A protein surface that mixes exposed aromatic and aliphatic side chains with arginines poses a double problem: a partner must cover the nonpolar groups without leaving nearby charges and hydrogen-bonding groups unsatisfied. Signal peptidase I presented such a surface to a 64-residue minibinder. All structures and binding effects described here were computed, and none was measured.

Target sequence: MLIRWNPTFSHDSLKFLKSVIKNHFLIVVRESSMTPTLDDGDILLVRAVLKPVARGTVVIADVPGLESNIQVKRLVGLPCDRIVFEDSMLFINGAIHSEPYLSGLPHTVGLERMEWNLGSNEYFLLGDNRSRSVDSRRYGPVQVEAILAHARWRLWPFNRGFRLE

Starting binder: HSNVKAEISSYLVDGLATIYIGILKDGVLYLYEFKLEADEDMLREIVRSLAKVIKEEYGVDVDL

Backbone model:
Amino acid sequence: MLIRWNPTFSHDSLKFLKSVIKNHFLIVVRESSMTPTLDDGDILLVRAVLKPVARGTVVIADVPGLESNIQVKRLVGLPCDRIVFEDSMLFINGAIHSEPYLSGLPHTVGLERMEWNLGSNEYFLLGDNRSRSVDSRRYGPVQVEAILAHARWRLWPFNRGFRLE
Amino acid sequence: HSNVKAEISSYLVDGLATIYIGILKDGVLYLYEFKLEADEDMLREIVRSLAKVIKEEYGVDVDL
Repeated sequence: MLIRWNPTFSHDSLKFLKSVIKNHFLIVVRESSMTPTLDDGDILLVRAVLKPVARGTVVIADVPGLESNIQVKRLVGLPCDRIVFEDSMLFINGAIHSEPYLSGLPHTVGLERMEWNLGSNEYFLLGDNRSRSVDSRRYGPVQVEAILAHARWRLWPFNRGFRLE
Repeated sequence: HSNVKAEISSYLVDGLATIYIGILKDGVLYLYEFKLEADEDMLREIVRSLAKVIKEEYGVDVDL
């Protein structure tokens, strides 16, 4: 699709037009797995992933084998991490992991200790709504290539906060 | 700083918003297009949010 630009720029600025860059997208949140960080109807600006993604980033992932493959989750586990849920706590590489984005909600659900040792090409995804999220605790770690984009900004509604991290 | 200009233009037709962003950096014009369902108030808020993103990423105020 050719984008027709009718800018307020001067004619001189039109001499150097480039093709449209499609590395940013708007998405509408349609689930509750990231509550209270994200609510149904929130509009996010996301950027396509071109390099390794940092721990704690809100990401868009394509998780094969789910009815809804596209997932919005928080990337909590990095390649080669040891992830342990025990005593309602999350441990990464033997240390208690601070999760301020949970706002005092329980960090874990379930009756048993759970553990994963991530491979060199794997991430571990968690929803911020821990009791209601289907995430890597159910479907396991995801391949790095499953991460399509990361989100840093909520564009709407304004009163729910602009930055996601 | 002084080598970047940015503009946002938008319109709303029957509940469908179209937003265009032009960023002129070092003589190169980068164009973005977004489409979404919105009303007038919602569109205004989104455009303000996009201007904040541009200010954070490029250090430039957007002509609205």

The binder's helix initially lay along the target's Trp153, Leu155, Trp156, Phe158 and Phe162, with its glutamates reaching target Arg152 and Arg163. The binder's strands met target Trp5, Ile21 and a patch around Leu26. Each mutant was made from the best design so far, the template, and compared with it.

The first mutant combined Val28 to Ile, Tyr30 to Glu and Lys52 to Arg, and was predicted to be harmless but no improvement. Glu30 gave up the tyrosine's packing on target Ile21, while Arg52 lay against target Phe162 as the lysine had. New strand contacts with target Ile3 and Phe9 may have offset the loss. The template was unchanged.

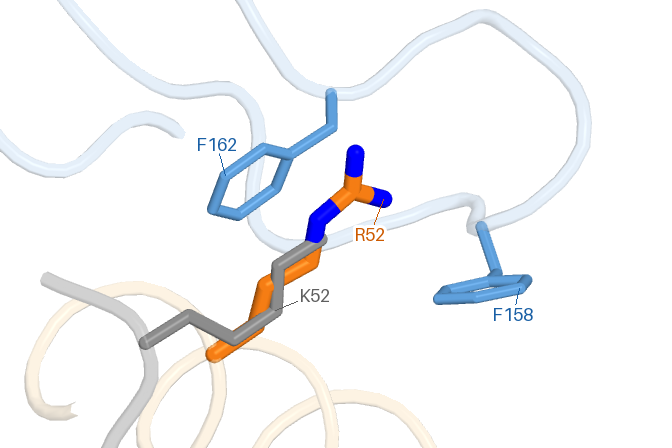
Lys52 to Arg beside target Phe158 and Phe162, with the old side chain gray, the new one orange and the target's residues blue. In every panel, a dashed line is a polar contact in that particular model; some don't hold up in repeat predictions, and the text doesn't count them.

Glu7 to Lys, Glu45 to Lys and Lys52 to Met made a mutant that ranked lower. In the helix, Glu45 had accepted hydrogen bonds from target Trp156 and the backbone of Phe158. Lysine, which cannot accept them, kept only the packing. Met52 touched both target Phe158 and Phe162, Lys7 made no steady contact, and the pose shifted.

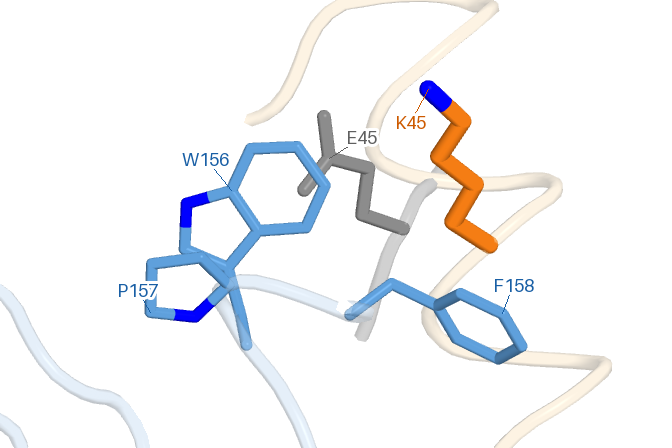
Glu45 to Lys beside target Trp156, Pro157 and Phe158.

With Glu45 to Gln and Ile46 to Phe, the binder was far less likely to bind, by the model. No reliable pose emerged. Ile46 had rested on target Leu155 and Trp156, so a bulkier ring may have crowded that spot, although the lost charge next door could equally have mattered.

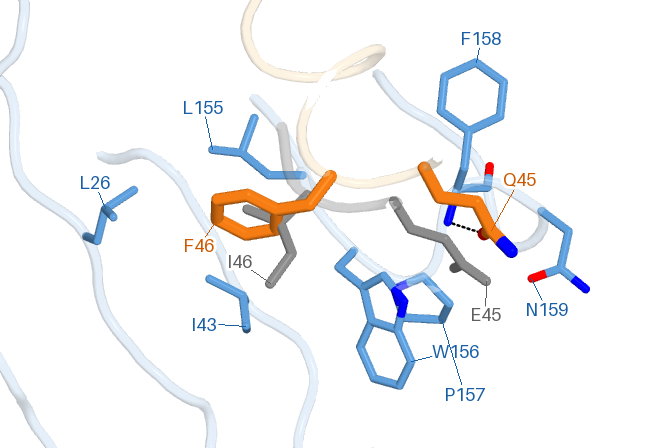
Glu45 to Gln and Ile46 to Phe near target Leu155, Trp156 and Phe158.

Ser9 to Lys and Glu33 to Asp, both in strands, were together predicted to strengthen binding. Serine had only grazed target Trp5, whereas the longer lysine packed against it. Asp33 brushed target Arg4, and binder Gly27 gained a backbone hydrogen bond with target Lys18. This mutant became the template.

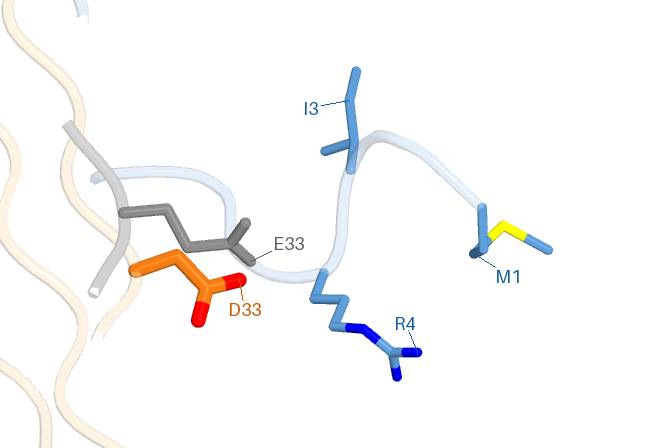
Glu33 to Asp near target Met1, Ile3 and Arg4.

Val28 to Ile, Tyr30 to Glu and Lys52 to Arg were then repeated on the new template, and the mutant ranked higher. Positions 28 and 30 both lost contact with target Ile21, but the pose shifted and binder Ile21 and Tyr32 covered it instead. Arg52 stayed on target Phe162, despite the like charge of target Arg163 nearby. The value of these replacements apparently depended on their background, and all three were carried forward.

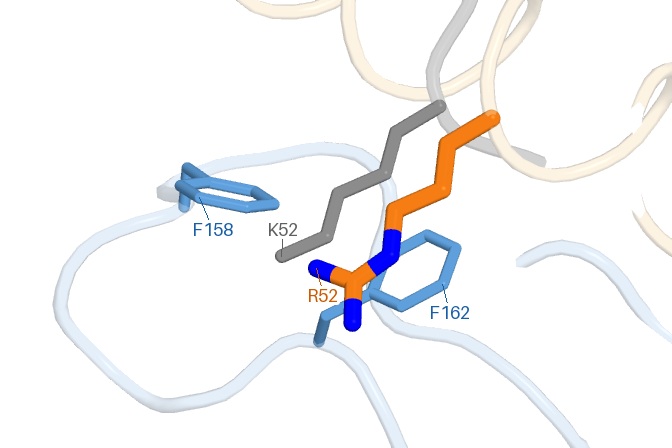
Lys52 to Arg beside target Phe158 and Phe162.

Lys35 to Pro, Ile46 to Leu, Arg52 to Lys and Glu57 to Ile left predicted binding about the same. Leu46 added target Ile43 and Leu155 to its contact with Trp156, Lys52 stayed on target Phe162, and Pro35 hardly met the target. Ile57 still packed on target His24 and Trp153 but forfeited salt bridges to Arg47 and Arg152. Better packing may have balanced the lost ion pairs. The template stood.

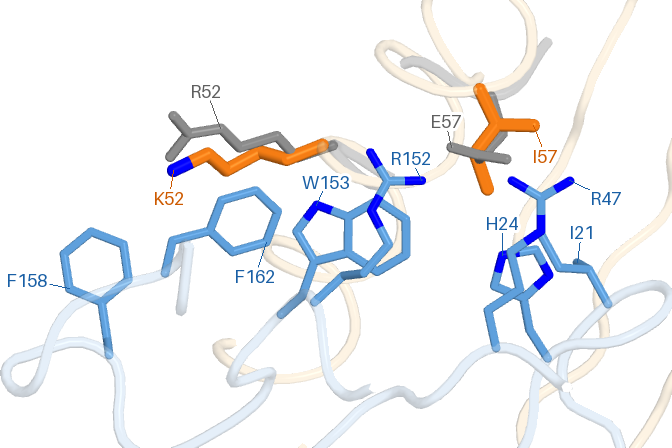
Glu57 to Ile and Arg52 to Lys near target His24, Arg47, Arg152, Trp153 and Phe162.

The combination of Lys35 to His, Leu50 to Gln, Arg52 to Lys and Glu56 to Tyr was predicted to be very harmful, and could not be placed with confidence. Leu50 had covered target Leu155, and Glu56 had bonded to target Trp153 and Arg163. A polar amide at the first site and an uncharged ring at the second were plausible culprits, since Lys52 had already been tolerated.

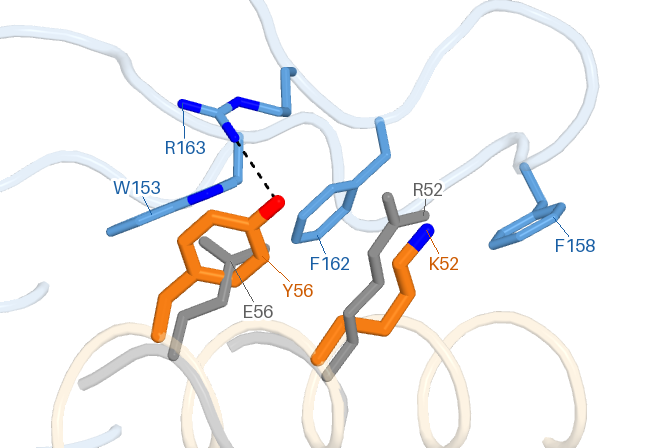
Glu56 to Tyr and Arg52 to Lys near target Trp153, Phe162 and Arg163.

Tyr32 to Arg with Glu45 to Ser was predicted to weaken binding. The tyrosine had spanned target Val20, Ile21 and Lys22, whereas arginine kept only Val20 and hydrogen-bonded to Ser19. The short Ser45 bonded to the backbone of target Leu155 in place of glutamate's two partners, and binder Glu57 lost its salt bridge to target Arg152.

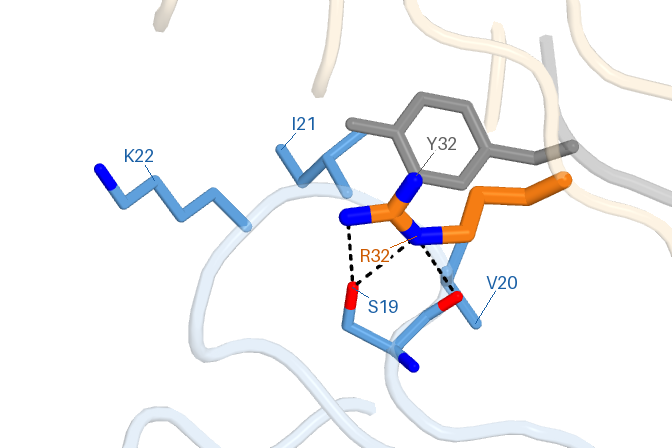
Tyr32 to Arg beside target Ser19, Val20, Ile21 and Lys22.

A mutant carrying Ile21 to Val, Glu45 to Leu and Glu57 to Lys ranked far lower. It adopted a different pose, with Val21 on target Phe158, Leu45 on His24 and Lys57 on Trp156. Leucine could not make the hydrogen bonds of Glu45, and Lys57 would have faced two target arginines, so either may have dislodged the helix.

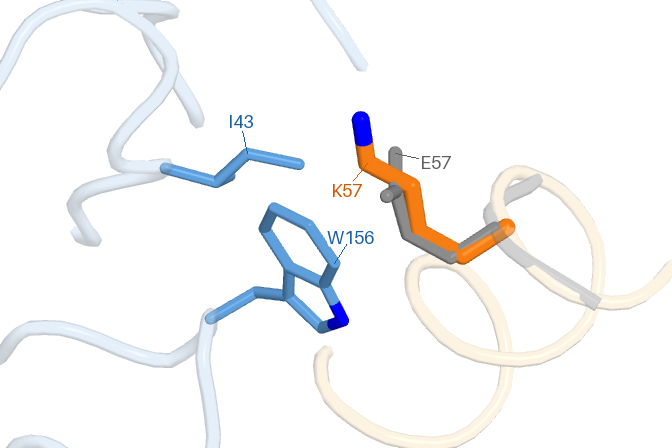
Glu57 to Lys with target Ile43 and Trp156, the old binder laid onto the new pose.

Leu36 to Lys, Glu45 to Arg and Arg52 to Glu left the binder much less likely to bind, by the model. Glu52 did form a salt bridge with target Arg163, but Lys36 put a charged side chain against the nonpolar target Ile43, and Arg45 kept only its packing on Phe158. Binder Ile46 and Ser49 also lost their hold on target Trp156 and Leu155, respectively. One new ion pair evidently could not compensate.

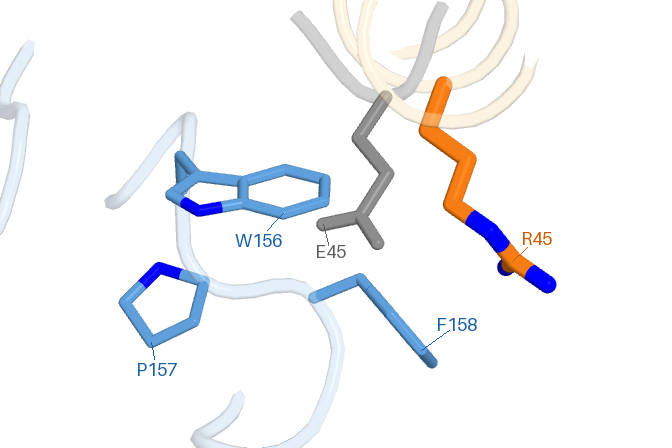
Glu45 to Arg beside target Trp156, Pro157 and Phe158.

Tyr32 to Phe, Lys35 to Arg and Arg52 to Gln were predicted to weaken binding greatly. Lacking the hydroxyl, Phe32 lost the hydrogen bond to the backbone of target Lys22, and it also left Val20 as the pose shifted. Gln52 remained on target Phe162, and Arg35 found no steady partner. These modest changes did not fully explain so large a fall.

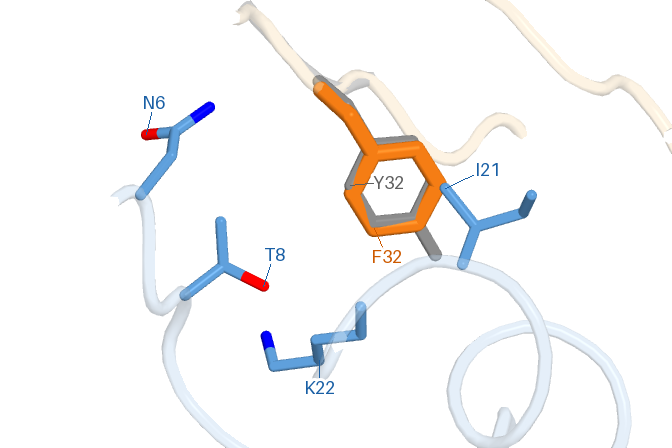
Tyr32 to Phe near target Ile21 and Lys22, the old binder laid onto the new pose.

Glu45 to Leu, Ile46 to Val, Val53 to Phe and Glu57 to Asp, all in the helix, ranked far below the template. No dependable pose was found. Val53 had nestled among target Leu45, Trp153 and Phe162, where phenylalanine may have been too large, but the other replacements also removed a carboxylate and shortened two contacting side chains.

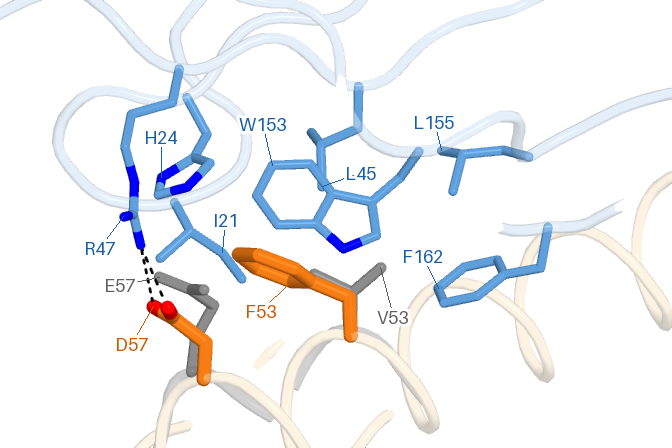
Val53 to Phe and Glu57 to Asp near target Leu45, Arg47, Trp153 and Phe162.

His1 to Asp, Lys5 to Glu, Tyr11 to Glu and Leu36 to Val were jointly predicted to be very helpful. Lys5 had made no steady contact, but Glu5 packed on target Phe9 and hydrogen-bonded to Ser13. Val36 settled on target Ile43, which leucine had only skimmed, while positions 1 and 11 remained out of contact. As the pose shifted, binder Glu7 gained packing on target Trp5 and hydrogen bonds to Thr8, and binder Ile21 and Tyr32 released target Ile21. Firmer engagement of the target's N-terminal segment probably contributed, and this mutant became the template.

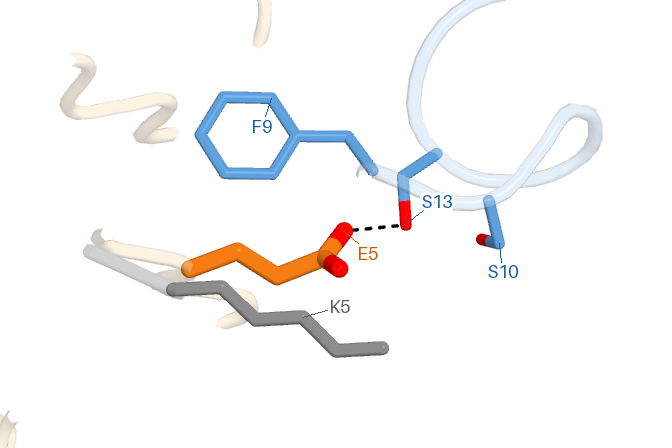
Lys5 to Glu beside target Phe9, Ser10 and Ser13, the old binder laid onto the new pose.

Met42 to Trp, Ser49 to Tyr, Glu56 to Trp and Glu57 to Asp gave a mutant far less likely to bind, by the model, with no trustworthy pose. Met42 had lain against target Ile43 and Trp156, and Ser49 had hydrogen-bonded to the backbone of target Leu155. Three large rings may have overfilled the helix face, and Trp56 could not replace the salt bridge to target Arg163.

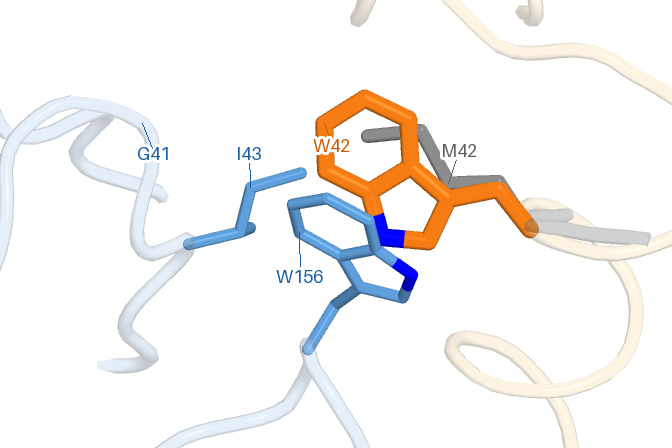
Met42 to Trp near target Ile43 and Trp156, the mutant laid onto the template's pose.

Tyr20 to Ala, Glu45 to Lys, Ile46 to Phe and Tyr58 to Lys were predicted to be severely harmful. The pose was again uncertain. Alanine removed the ring that had packed on target Trp5, and Lys45 and Phe46 repeated replacements from earlier low-ranking mutants. Tyr58 had scarcely reached target His24.

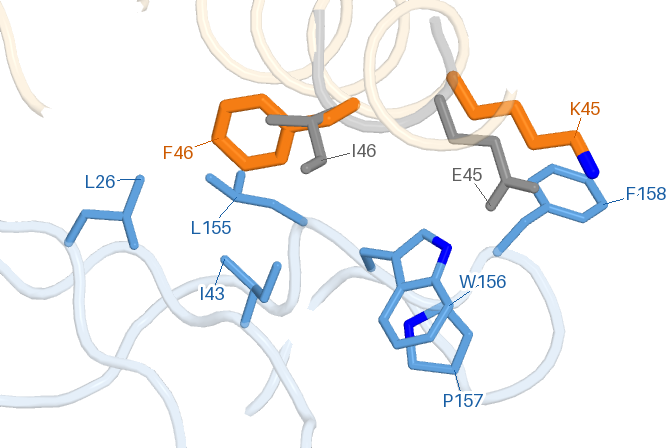
Ile46 to Phe and Glu45 to Lys near target Leu155, Trp156 and Phe158, the mutant laid onto the template's pose.

Asp26 to Asn, Glu45 to Asp and Glu57 to Leu ranked lower. Asp45 retained the charge but seemed too short, losing target Trp156 and the hydrogen bond to the Phe158 backbone. Leu57 traded its salt bridges for packing on target Ile21 and His24, and Asn26 made no steady contact. The pose shifted, and binder Glu5 lost target Phe9 and Ser13.

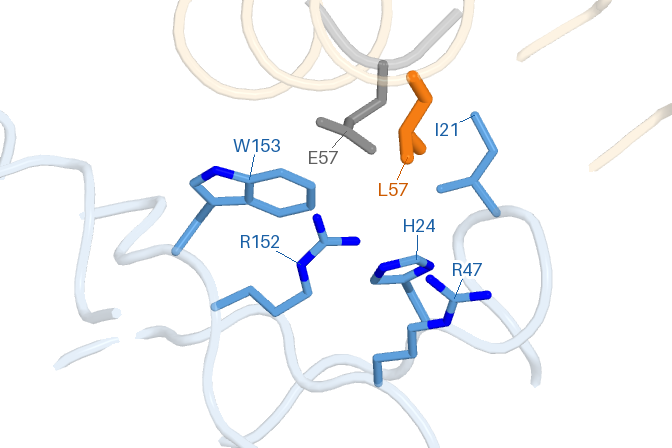
Glu57 to Leu near target Ile21, His24, Arg47, Arg152 and Trp153.

The best design was thus the template that introduced Asp1, Glu5, Glu11 and Val36, having inherited Lys9, Ile28, Glu30, Asp33 and Arg52. It ranked far higher than the starting binder, and its interface was predicted with confidence.

Final binder: DSNVEAEIKSELVDGLATIYIGILKDGILELYDFKVEADEDMLREIVRSLARVIKEEYGVDVDL

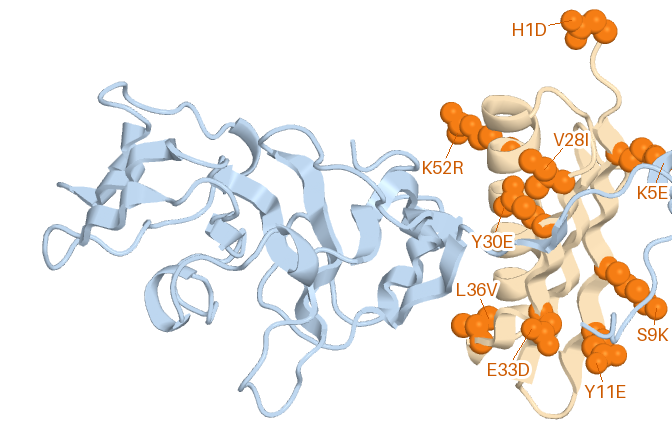
The final complex, with the target pale blue, the binder pale orange and the side chains that differ from the start as orange spheres.

The predictions favored a helix with aliphatic side chains at binder positions 42, 46, 50 and 53, and a small serine at 49, covering target Ile43, Leu45 and the stretch from Trp153 to Trp156. They favored glutamate at 45, long enough to reach the backbone of target Phe158: every mutant that replaced it ranked lower, though none changed it alone. Glu56 and Glu57 paired with the target's arginines, although Ile57 was tolerated in one combination, and Arg or Lys at 52 lay on target Phe162.

On the strands, the favored design placed Glu5, Glu7 and Tyr20 against the target's N-terminal segment, paired the backbones of Gly27 and Leu29 with target residues 18 to 21, kept the hydrogen-bonding Tyr32, and set Phe34 and Val36 on target Leu26 and Ile43, respectively. As far as combined replacements could show, the things to avoid were new aromatic rings on the helix's contact face, polar side chains at 36 or 50, and positive charge at 45 or 57.